# Antibody side-chain swaps against a BrnT family toxin

The target is a bacterial BrnT family toxin: MLFEWDELKNLRNVQKHGISFEDAARIFEQPALTYFDRGGPYGEDRYIAIGFVGGTLATVVFVQRGEQLTRIISARKATRQEERQYERGY

The starting antibody Fv, numbered sequentially along each chain, is: VH: EVQLVESGGSVVQPGRALRLSCAASGITIKRNHMYWVRQAPGKGLEWLGYIQPVLNRKYYADSVKGRFTISRDNSKNTLYLQMNSLRIEDTAVYYCAKIMQLFDEDEDEREVWGQGTTVTVSS VL: QSVLTQPRSVSGSPGQSVTISCTGTSSDVRSGKYVSWYQQHPGKAPKFMIYDVSERPSGVPDRFSGSKSGNTASLIISGLQAEDEADYYCSSVAAGFIPVFGGGTQLTVL

Predicted starting complex, target first:
């Protein structure tokens, strides 16, 4: 699995949420739950991953480009509702 | 209207293979959490496996791991269960189901079960 | 043996209440924290009755309720009716997002 992102967005995400996209990419190294978020232009759907980044339960918004390339859009601490979804397992 | 329809159940001999299909309408299989569940005659429910949206992450019960494979064909909006090395204890009604997502006020319309397809393994 | 333990059967008379228990028996199970309940009539697919321990999906009568105490979840059915005669399954998620069902409870309405 390969990752890409906009580096300016990465810097802003660290400033706003304390999570770099380098660290966010590691959410896929452990069990994580993915959900459809919204449709995008040209059929490029957005998805959410909920899982641990280090010791923090995080929500990572991403787009899948082909089978092997994942574009990270944003990363933040999971909301209470997202914690409940993760704990339910669906 | 969201609907799941299983097909492909039949009577087969032990050691044979069978592929079940779950055709979806009103939802997009790729975007949803999808389950296979079975129920042997007179027995309880047993989940078999689960596929997550987009990334093809798959999880299997120990009873079928290595013998059964979940897949999907997004162009046909269809979920599959490939069953290899079938055993008599695999005799059951097989259901596909969409997992409910609970972050939305329309929660009860998001969980859907098919009517089931029957697999009988006998010699 | 199931990691979620339910009584094999319960019974009640029309108009009475019954309780069906569901107890986690493994440290790998999130012992009743987020428990769902399913109803299944013979020959039919399961029907979702309770989620998040106590929440009812739209269309489920309020005589169906859920609760939790410690690692035991309970489905409470009040004002029993003949159509409530069915099998009832609790469900939760084990480690690694693997769902589990309880063994099921046969409810007989006498």

All structures and effects on binding described here come from computer prediction, and none from laboratory measurement.

1. The starting design is the first reference. Its heavy-chain V54 rests against target Y47, F62 and Q64, while heavy-chain D104 has no steady contact. Is the antibody predicted to bind better with heavy-chain V54I/D104S? No, about the same. I54 keeps the same neighbours, and S104 only grazes target F36 and D37. Either both swaps matter little or their effects cancel. The reference stays.

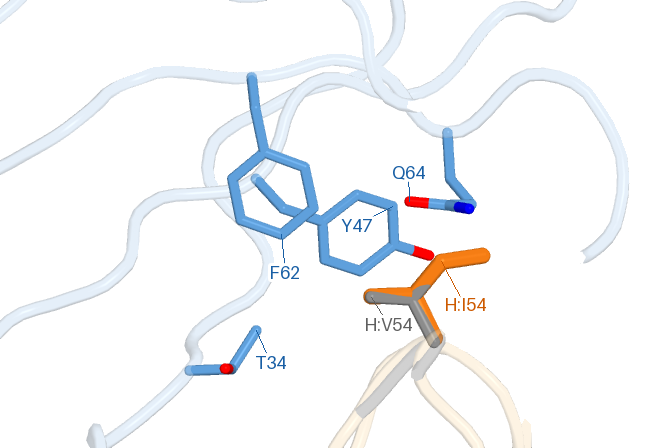
Heavy-chain V54I beside target Y47, F62 and Q64, with the old side chain gray, the new one orange and target residues blue. The close-ups each come from a single predicted structure, whose polar contacts are dashed; a bond that most other predictions lack is treated as absent in the text.

2. Heavy-chain Q52 hydrogen-bonds to target A32 and T34, light-chain K33 forms a salt bridge with target E87, and light-chain F97 nestles among target P31, A32, L33, Y86 and G89. If heavy-chain Q52N and light-chain K33R/F97I were made, would predicted binding suffer? Yes, severely, and the candidate is dropped. The model cannot place it reliably on the target. A shorter amide may miss its partners, and isoleucine may cover less surface than a ring, but neither can be blamed individually.

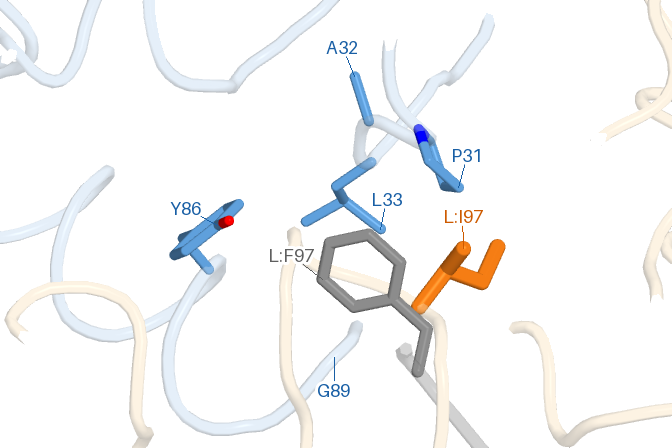
Light-chain F97I with target P31, A32, L33, Y86 and G89.

3. Say we engineered heavy-chain V54I alone, where valine touches target Y47, F62 and Q64. Gain, loss or no real change in predicted binding? Loss, so the reference stays. Isoleucine touches the same residues, and the contacts alone do not explain the drop. Its extra carbon may crowd this patch on the target's strands. The comparison also suggests that heavy-chain D104S offset a cost in the first candidate.

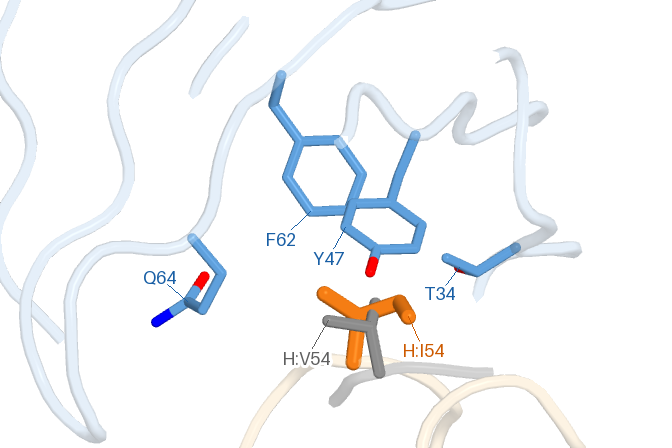
Heavy-chain V54I with target T34, Y47, F62 and Q64.

4. Heavy-chain R31 lies against target F36 and forms a salt bridge with target D45. Tighter or looser predicted binding after heavy-chain R31H? Tighter, and this candidate becomes the reference. H31 gives up the salt bridge, keeps the contact with target F36 and hydrogen-bonds to target Y47. A compact polar ring probably suits these aromatic neighbours better than a long, flexible arginine does.

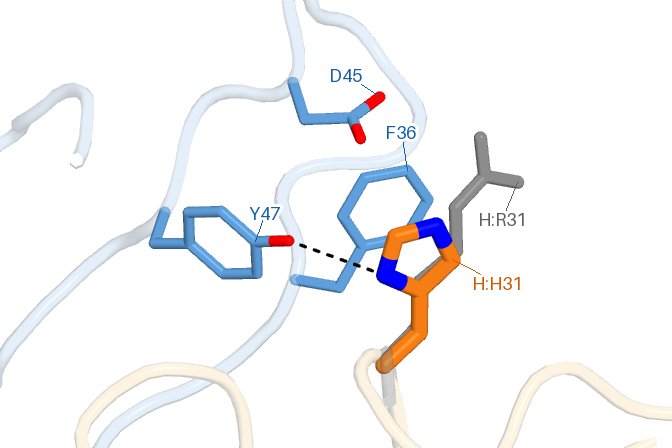
Heavy-chain R31H with target F36, D45 and Y47.

5. Heavy-chain Q52 touches target L33 and hydrogen-bonds to target T34, while heavy-chain L102 brushes target Q85 and R88. Is binding predicted to be better with heavy-chain Q52L/L102V? No, about the same, and the reference is unchanged. L52 keeps the contact with target L33 but cannot make the hydrogen bond, and V102 is only in light contact with target Q81 and R88. A new salt bridge between heavy-chain D108 and target R38 may make up for the lost bond.

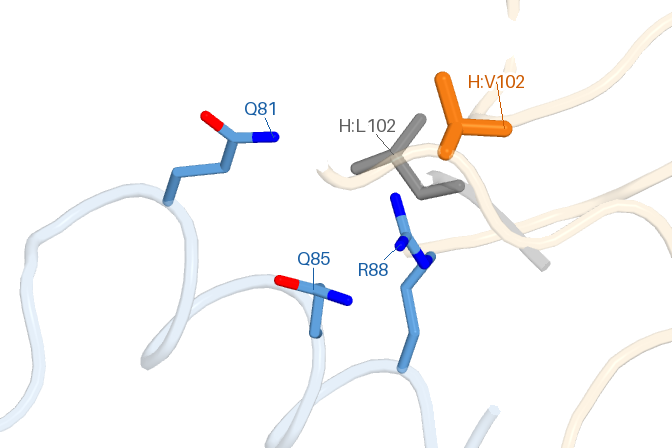
Heavy-chain L102V with target Q81, Q85 and R88.

6. Heavy-chain H31 engages target F36 and Y47, heavy-chain N32 grazes target R38, and light-chain R30 now has no steady partner. If heavy-chain H31I/N32W and light-chain R30I were made, would predicted binding suffer? Yes, greatly, so these swaps are discarded. No dependable complex emerges. Isoleucine cannot reproduce the histidine's hydrogen bond, and a bulky tryptophan next door might distort the loop, though the effects cannot be separated.

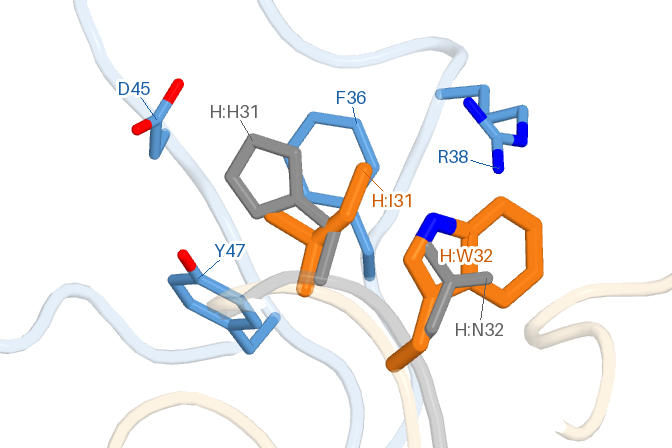
Heavy-chain H31I/N32W laid onto the earlier design's pose, with target F36, R38, D45 and Y47.

7. Heavy-chain K30 lightly touches target D45 and Y47, heavy-chain F103 leans on target Q85, and light-chain F97 sits among target P31, A32, L33, Y86 and G89. Say we engineered heavy-chain K30Y/F103W and light-chain F97Q. Gain, loss or no real change in predicted binding? A large loss, and the reference stands. The binding position becomes uncertain. This candidate shares the removal of light-chain F97 with the second, which suggests that the ring is an anchor, although other swaps accompany it both times.

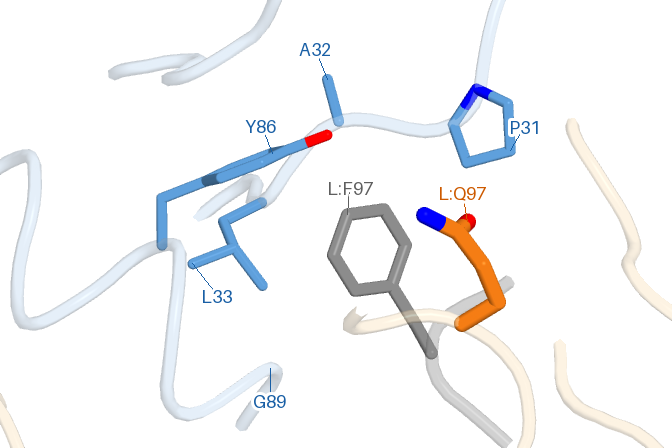
Light-chain F97Q with target P31, A32, L33, Y86 and G89.

8. Heavy-chain F103 touches target Q85, and light-chain Y34 lies along target E87 and R88. Tighter or looser predicted binding after heavy-chain F103L and light-chain Y34F? Neither, really, and the swaps are not kept. L103 meets target Y35 and Q85, while F34 covers target R84, E87 and R88. Both remain hydrophobic, and the light-chain ring seems able to rest on these long helix side chains without its hydroxyl.

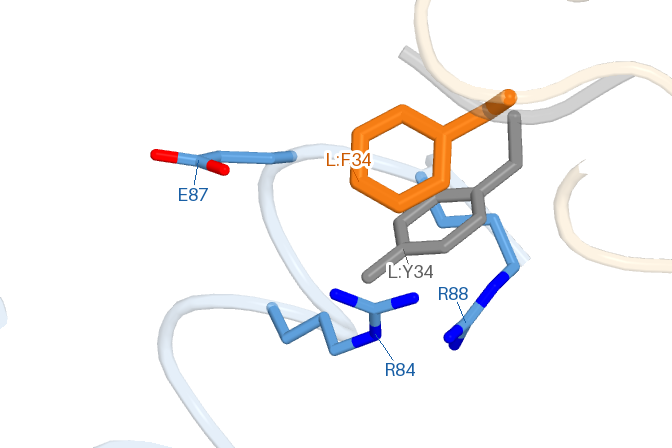
Light-chain Y34F with target R84, E87 and R88.

9. Light-chain D52 forms a salt bridge with target R88. Is binding predicted to be better with light-chain D52E? No, about the same, so the aspartate stays. Glutamate preserves the bridge and also rests against the arginine. The flexible target side chain can apparently pair with an acid of either length.

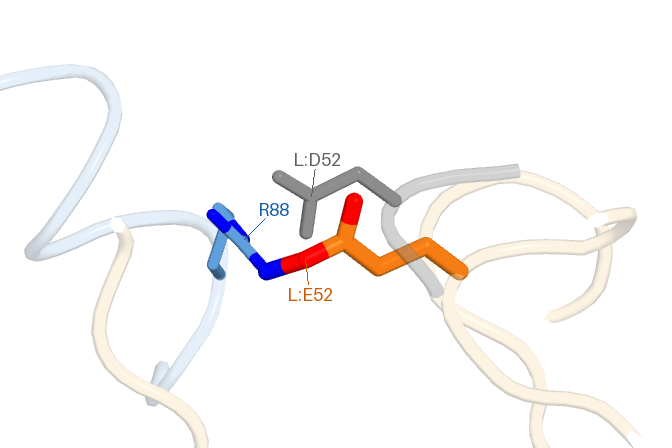
Light-chain D52E with target R88.

10. Heavy-chain V54 contacts target Y47, F62 and Q64, and heavy-chain L55 contacts target M1, F28, F62 and Q64. If heavy-chain V54M/L55Q were made, would predicted binding suffer? Yes, and the reference is retained. M54 loses target F62, while Q55 merely skims target F28. Heavy-chain K30 and H31 gain polar contacts with target D45, but these seem not to repay the lost hydrophobic packing. Either swap could contribute.

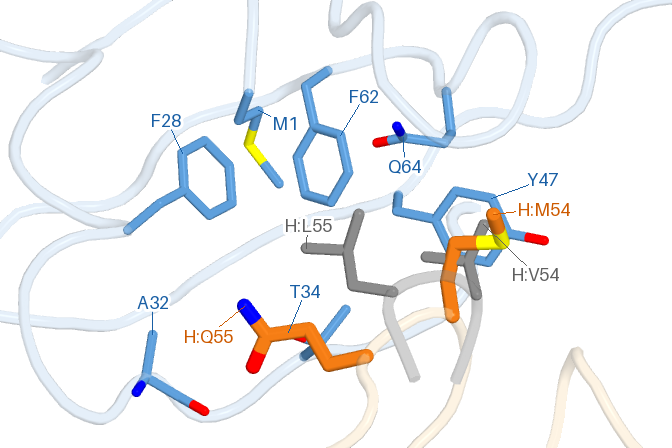
Heavy-chain V54M/L55Q with target M1, F28, Y47, F62 and Q64.

11. Heavy-chain I99 touches target Y90, heavy-chain F103 touches target Q85, and light-chain R30 has no steady contact. Say we engineered heavy-chain I99Y/F103Y and light-chain R30N. Gain, loss or no real change in predicted binding? No real change, and the reference holds. Y103 reaches target Y35, I48 and I50 and hydrogen-bonds to target E82. Y99 only brushes target G89, and N30 finds no partner. Heavy-chain L102 and light-chain D52 pick up target Y90. Gains and losses may balance, so a busier interface need not be a better one.

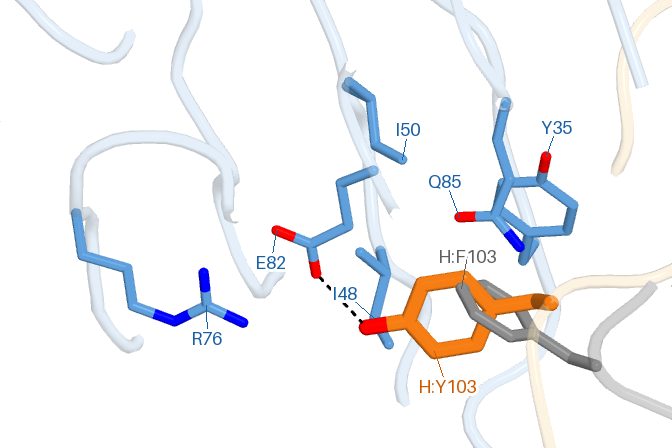
Heavy-chain F103Y with target Y35, I48, I50, E82 and Q85.

12. Heavy-chain P53 sits against target T34 and Y47. Tighter or looser predicted binding after heavy-chain P53L? Looser, so proline stays. Leucine keeps both neighbours and adds target Y35, while heavy-chain K30 gains a salt bridge with target D45 and heavy-chain F103 reaches target I50. These contacts do not account for the loss. Proline's rigid ring may hold the loop in a shape that fits the target strand.

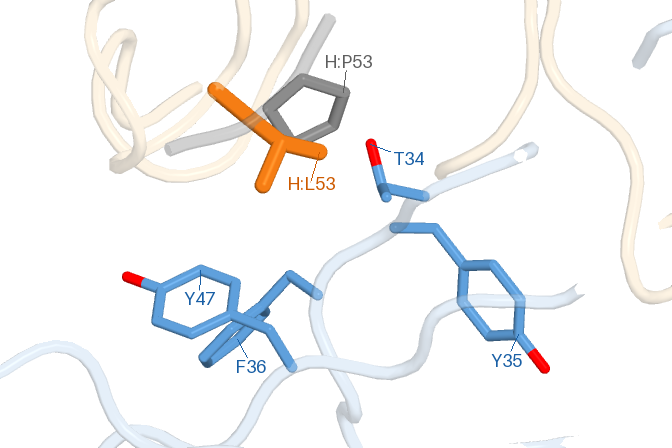
Heavy-chain P53L with target T34, Y35, F36 and Y47.

13. Heavy-chain V54 meets target Y47, F62 and Q64, light-chain R30 has no steady partner, and light-chain Y34 lies on target E87 and R88. Is binding predicted to be better with heavy-chain V54Y and light-chain R30Y/Y34E? No, far worse, and the candidate is set aside. The model settles on no trustworthy arrangement. Tyrosine may overfill a site where even isoleucine hurts, and glutamate trades a ring for a negative charge near target E87. Their separate costs are unknown.

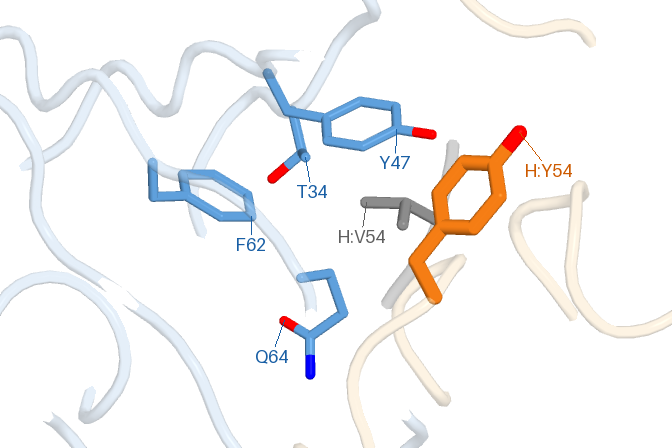
Heavy-chain V54Y with target T34, Y47, F62 and Q64.

14. Heavy-chain P53 touches target T34 and Y47, heavy-chain R57 hydrogen-bonds to the backbone of target F28, and heavy-chain Y59 grazes target P31. If heavy-chain P53I/R57A/Y59L were made, would predicted binding suffer? Probably, and the reference stays. I53 keeps proline's neighbours, but A57 and L59 make no steady contact. Heavy-chain K30 gains target D45 and heavy-chain L102 gains target Y90. Losing the arginine's bond or the proline's rigidity could outweigh those additions.

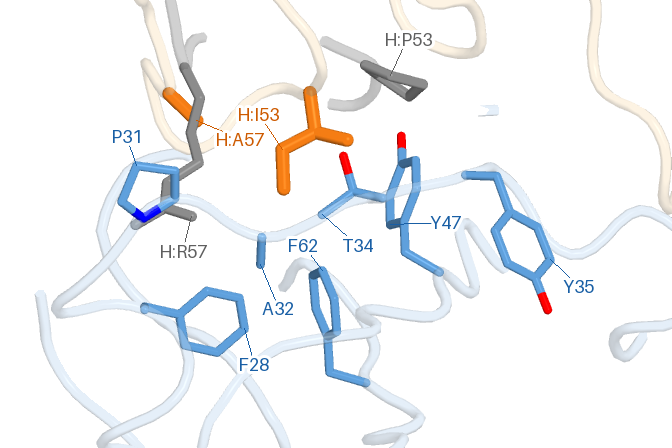
Heavy-chain P53I/R57A with target F28, P31, T34 and Y47.

15. Light-chain Y34 covers target E87 and R88, while light-chain P99 has no steady contact. Say we engineered light-chain Y34V/P99K. Gain, loss or no real change in predicted binding? Loss, and neither swap is kept. V34 holds only target R88, and K99 reaches target Y90. Heavy-chain H31 gains a hydrogen bond to target D45, but heavy-chain F103 loses target Q85. Since phenylalanine is tolerated at light-chain 34, the missing ring is a plausible cause, though it is not tested alone.

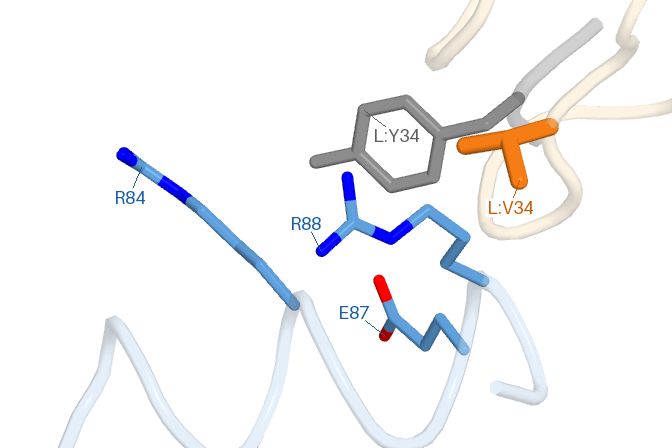
Light-chain Y34V with target R84, E87 and R88.

16. Heavy-chain Q101 just reaches target Y35, and heavy-chain D104 just reaches target R38. Tighter or looser predicted binding after heavy-chain Q101N/D104Y? Tighter, making this the new reference. N101 settles against target Y35. Y104 rests on target D37 and R38 and hydrogen-bonds to the backbone of target F36 and R38. Nearby, heavy-chain L102 bonds to the backbone of target Q85 and touches target Y90, and heavy-chain F103 meets target I48. The pair seems to seat the whole loop more closely, with the credit undivided between them.

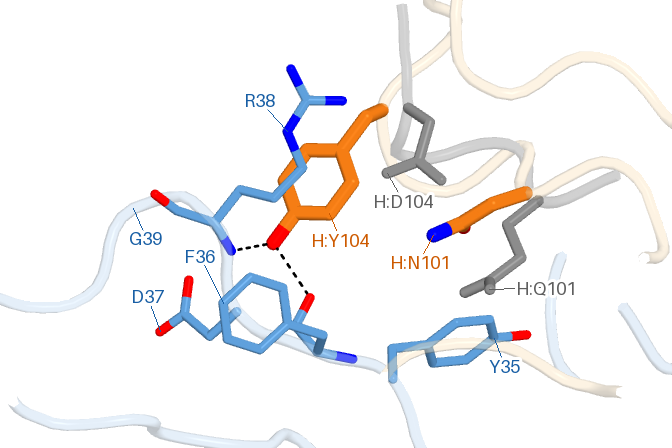
Heavy-chain Q101N/D104Y with target Y35, F36, D37, R38 and G39.

17. Heavy-chain V54 touches target Y47, F62 and Q64, light-chain G96 brushes target P31, and light-chain P99 has no steady partner. Is binding predicted to be better with heavy-chain V54A and light-chain G96R/P99R? Yes, better, and all three swaps enter the reference. A54 keeps target Y47 and F62. R96 lies against target Y86, and R99 lies against target Y90 while hydrogen-bonding to the backbone of target R88. Heavy-chain K30 and H31 engage target D45, and heavy-chain Y50 bonds to the backbone of target G89. Heavy-chain H31 loses its bond to target Y47, heavy-chain Q52 loses its bond to target A32, and light-chain D52 packs less against target R88. Alanine may ease crowding while the arginines grip the target's aromatic tail, but no swap is isolated.

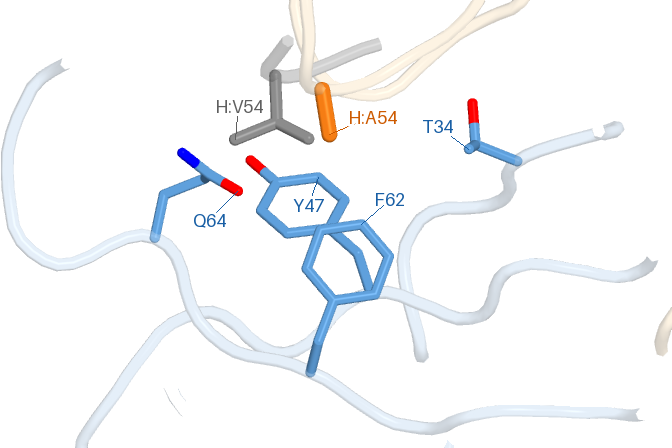
Heavy-chain V54A with target T34, Y47, F62 and Q64.

18. Heavy-chain I99 rests on target Y90, and light-chain A94 has no steady contact. If heavy-chain I99E and light-chain A94L were made, would predicted binding suffer? No, it would hold steady, and the reference is unchanged. E99 still touches target Y90, perhaps through the nonpolar part of its side chain, and L94 finds no partner. Light-chain K33 regains a salt bridge with target E87, with no evident net benefit.

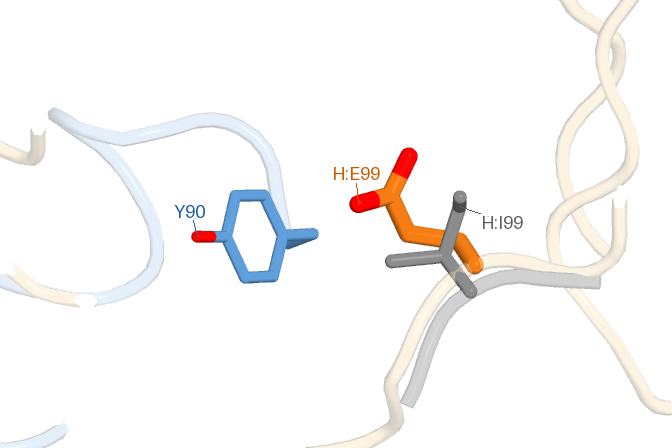
Heavy-chain I99E with target Y90.

The best design is candidate 17, which carries heavy-chain R31H/V54A/Q101N/D104Y and light-chain G96R/P99R. It is predicted to bind far better than the start, with a confidently modelled interface.

Its sequence is: VH: EVQLVESGGSVVQPGRALRLSCAASGITIKHNHMYWVRQAPGKGLEWLGYIQPALNRKYYADSVKGRFTISRDNSKNTLYLQMNSLRIEDTAVYYCAKIMNLFYEDEDEREVWGQGTTVTVSS VL: QSVLTQPRSVSGSPGQSVTISCTGTSSDVRSGKYVSWYQQHPGKAPKFMIYDVSERPSGVPDRFSGSKSGNTASLIISGLQAEDEADYYCSSVAARFIRVFGGGTQLTVL

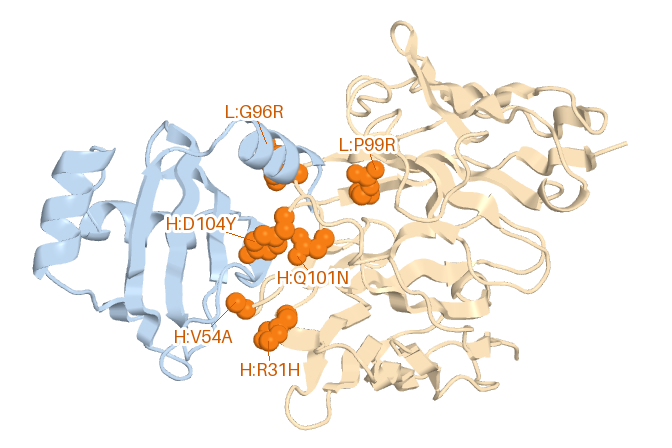
The whole final complex, with the target pale blue, the binder pale orange and side chains that differ from the start shown as orange spheres.

Along the target's strands, the predictions favor a close fit with little added bulk. That means a compact polar ring at heavy-chain 31 near target F36, D45 and Y47, proline at heavy-chain 53, and a small residue at heavy-chain 54. Beside them, hydrophobic heavy-chain L55 covers target F28 and F62, and heavy-chain R57 bonds to the target backbone. Heavy-chain N101 and Y104, favored as a pair, engage the stretch from target Y35 to R38.

Around target R84 to Y90, the predictions favor aromatic rings at light-chain 34 and 97, an acid at light-chain 52 facing target R88, and arginines at light-chain 96 and 99, which arrive together with heavy-chain A54. Heavy-chain 99 and 103 appear more forgiving.

The clearest swaps to avoid are heavy-chain V54I and P53L, each predicted to weaken binding alone. Combined swaps also argue against still larger residues at heavy-chain 54, a polar residue at heavy-chain 55, and removing the ring at light-chain 34 or 97.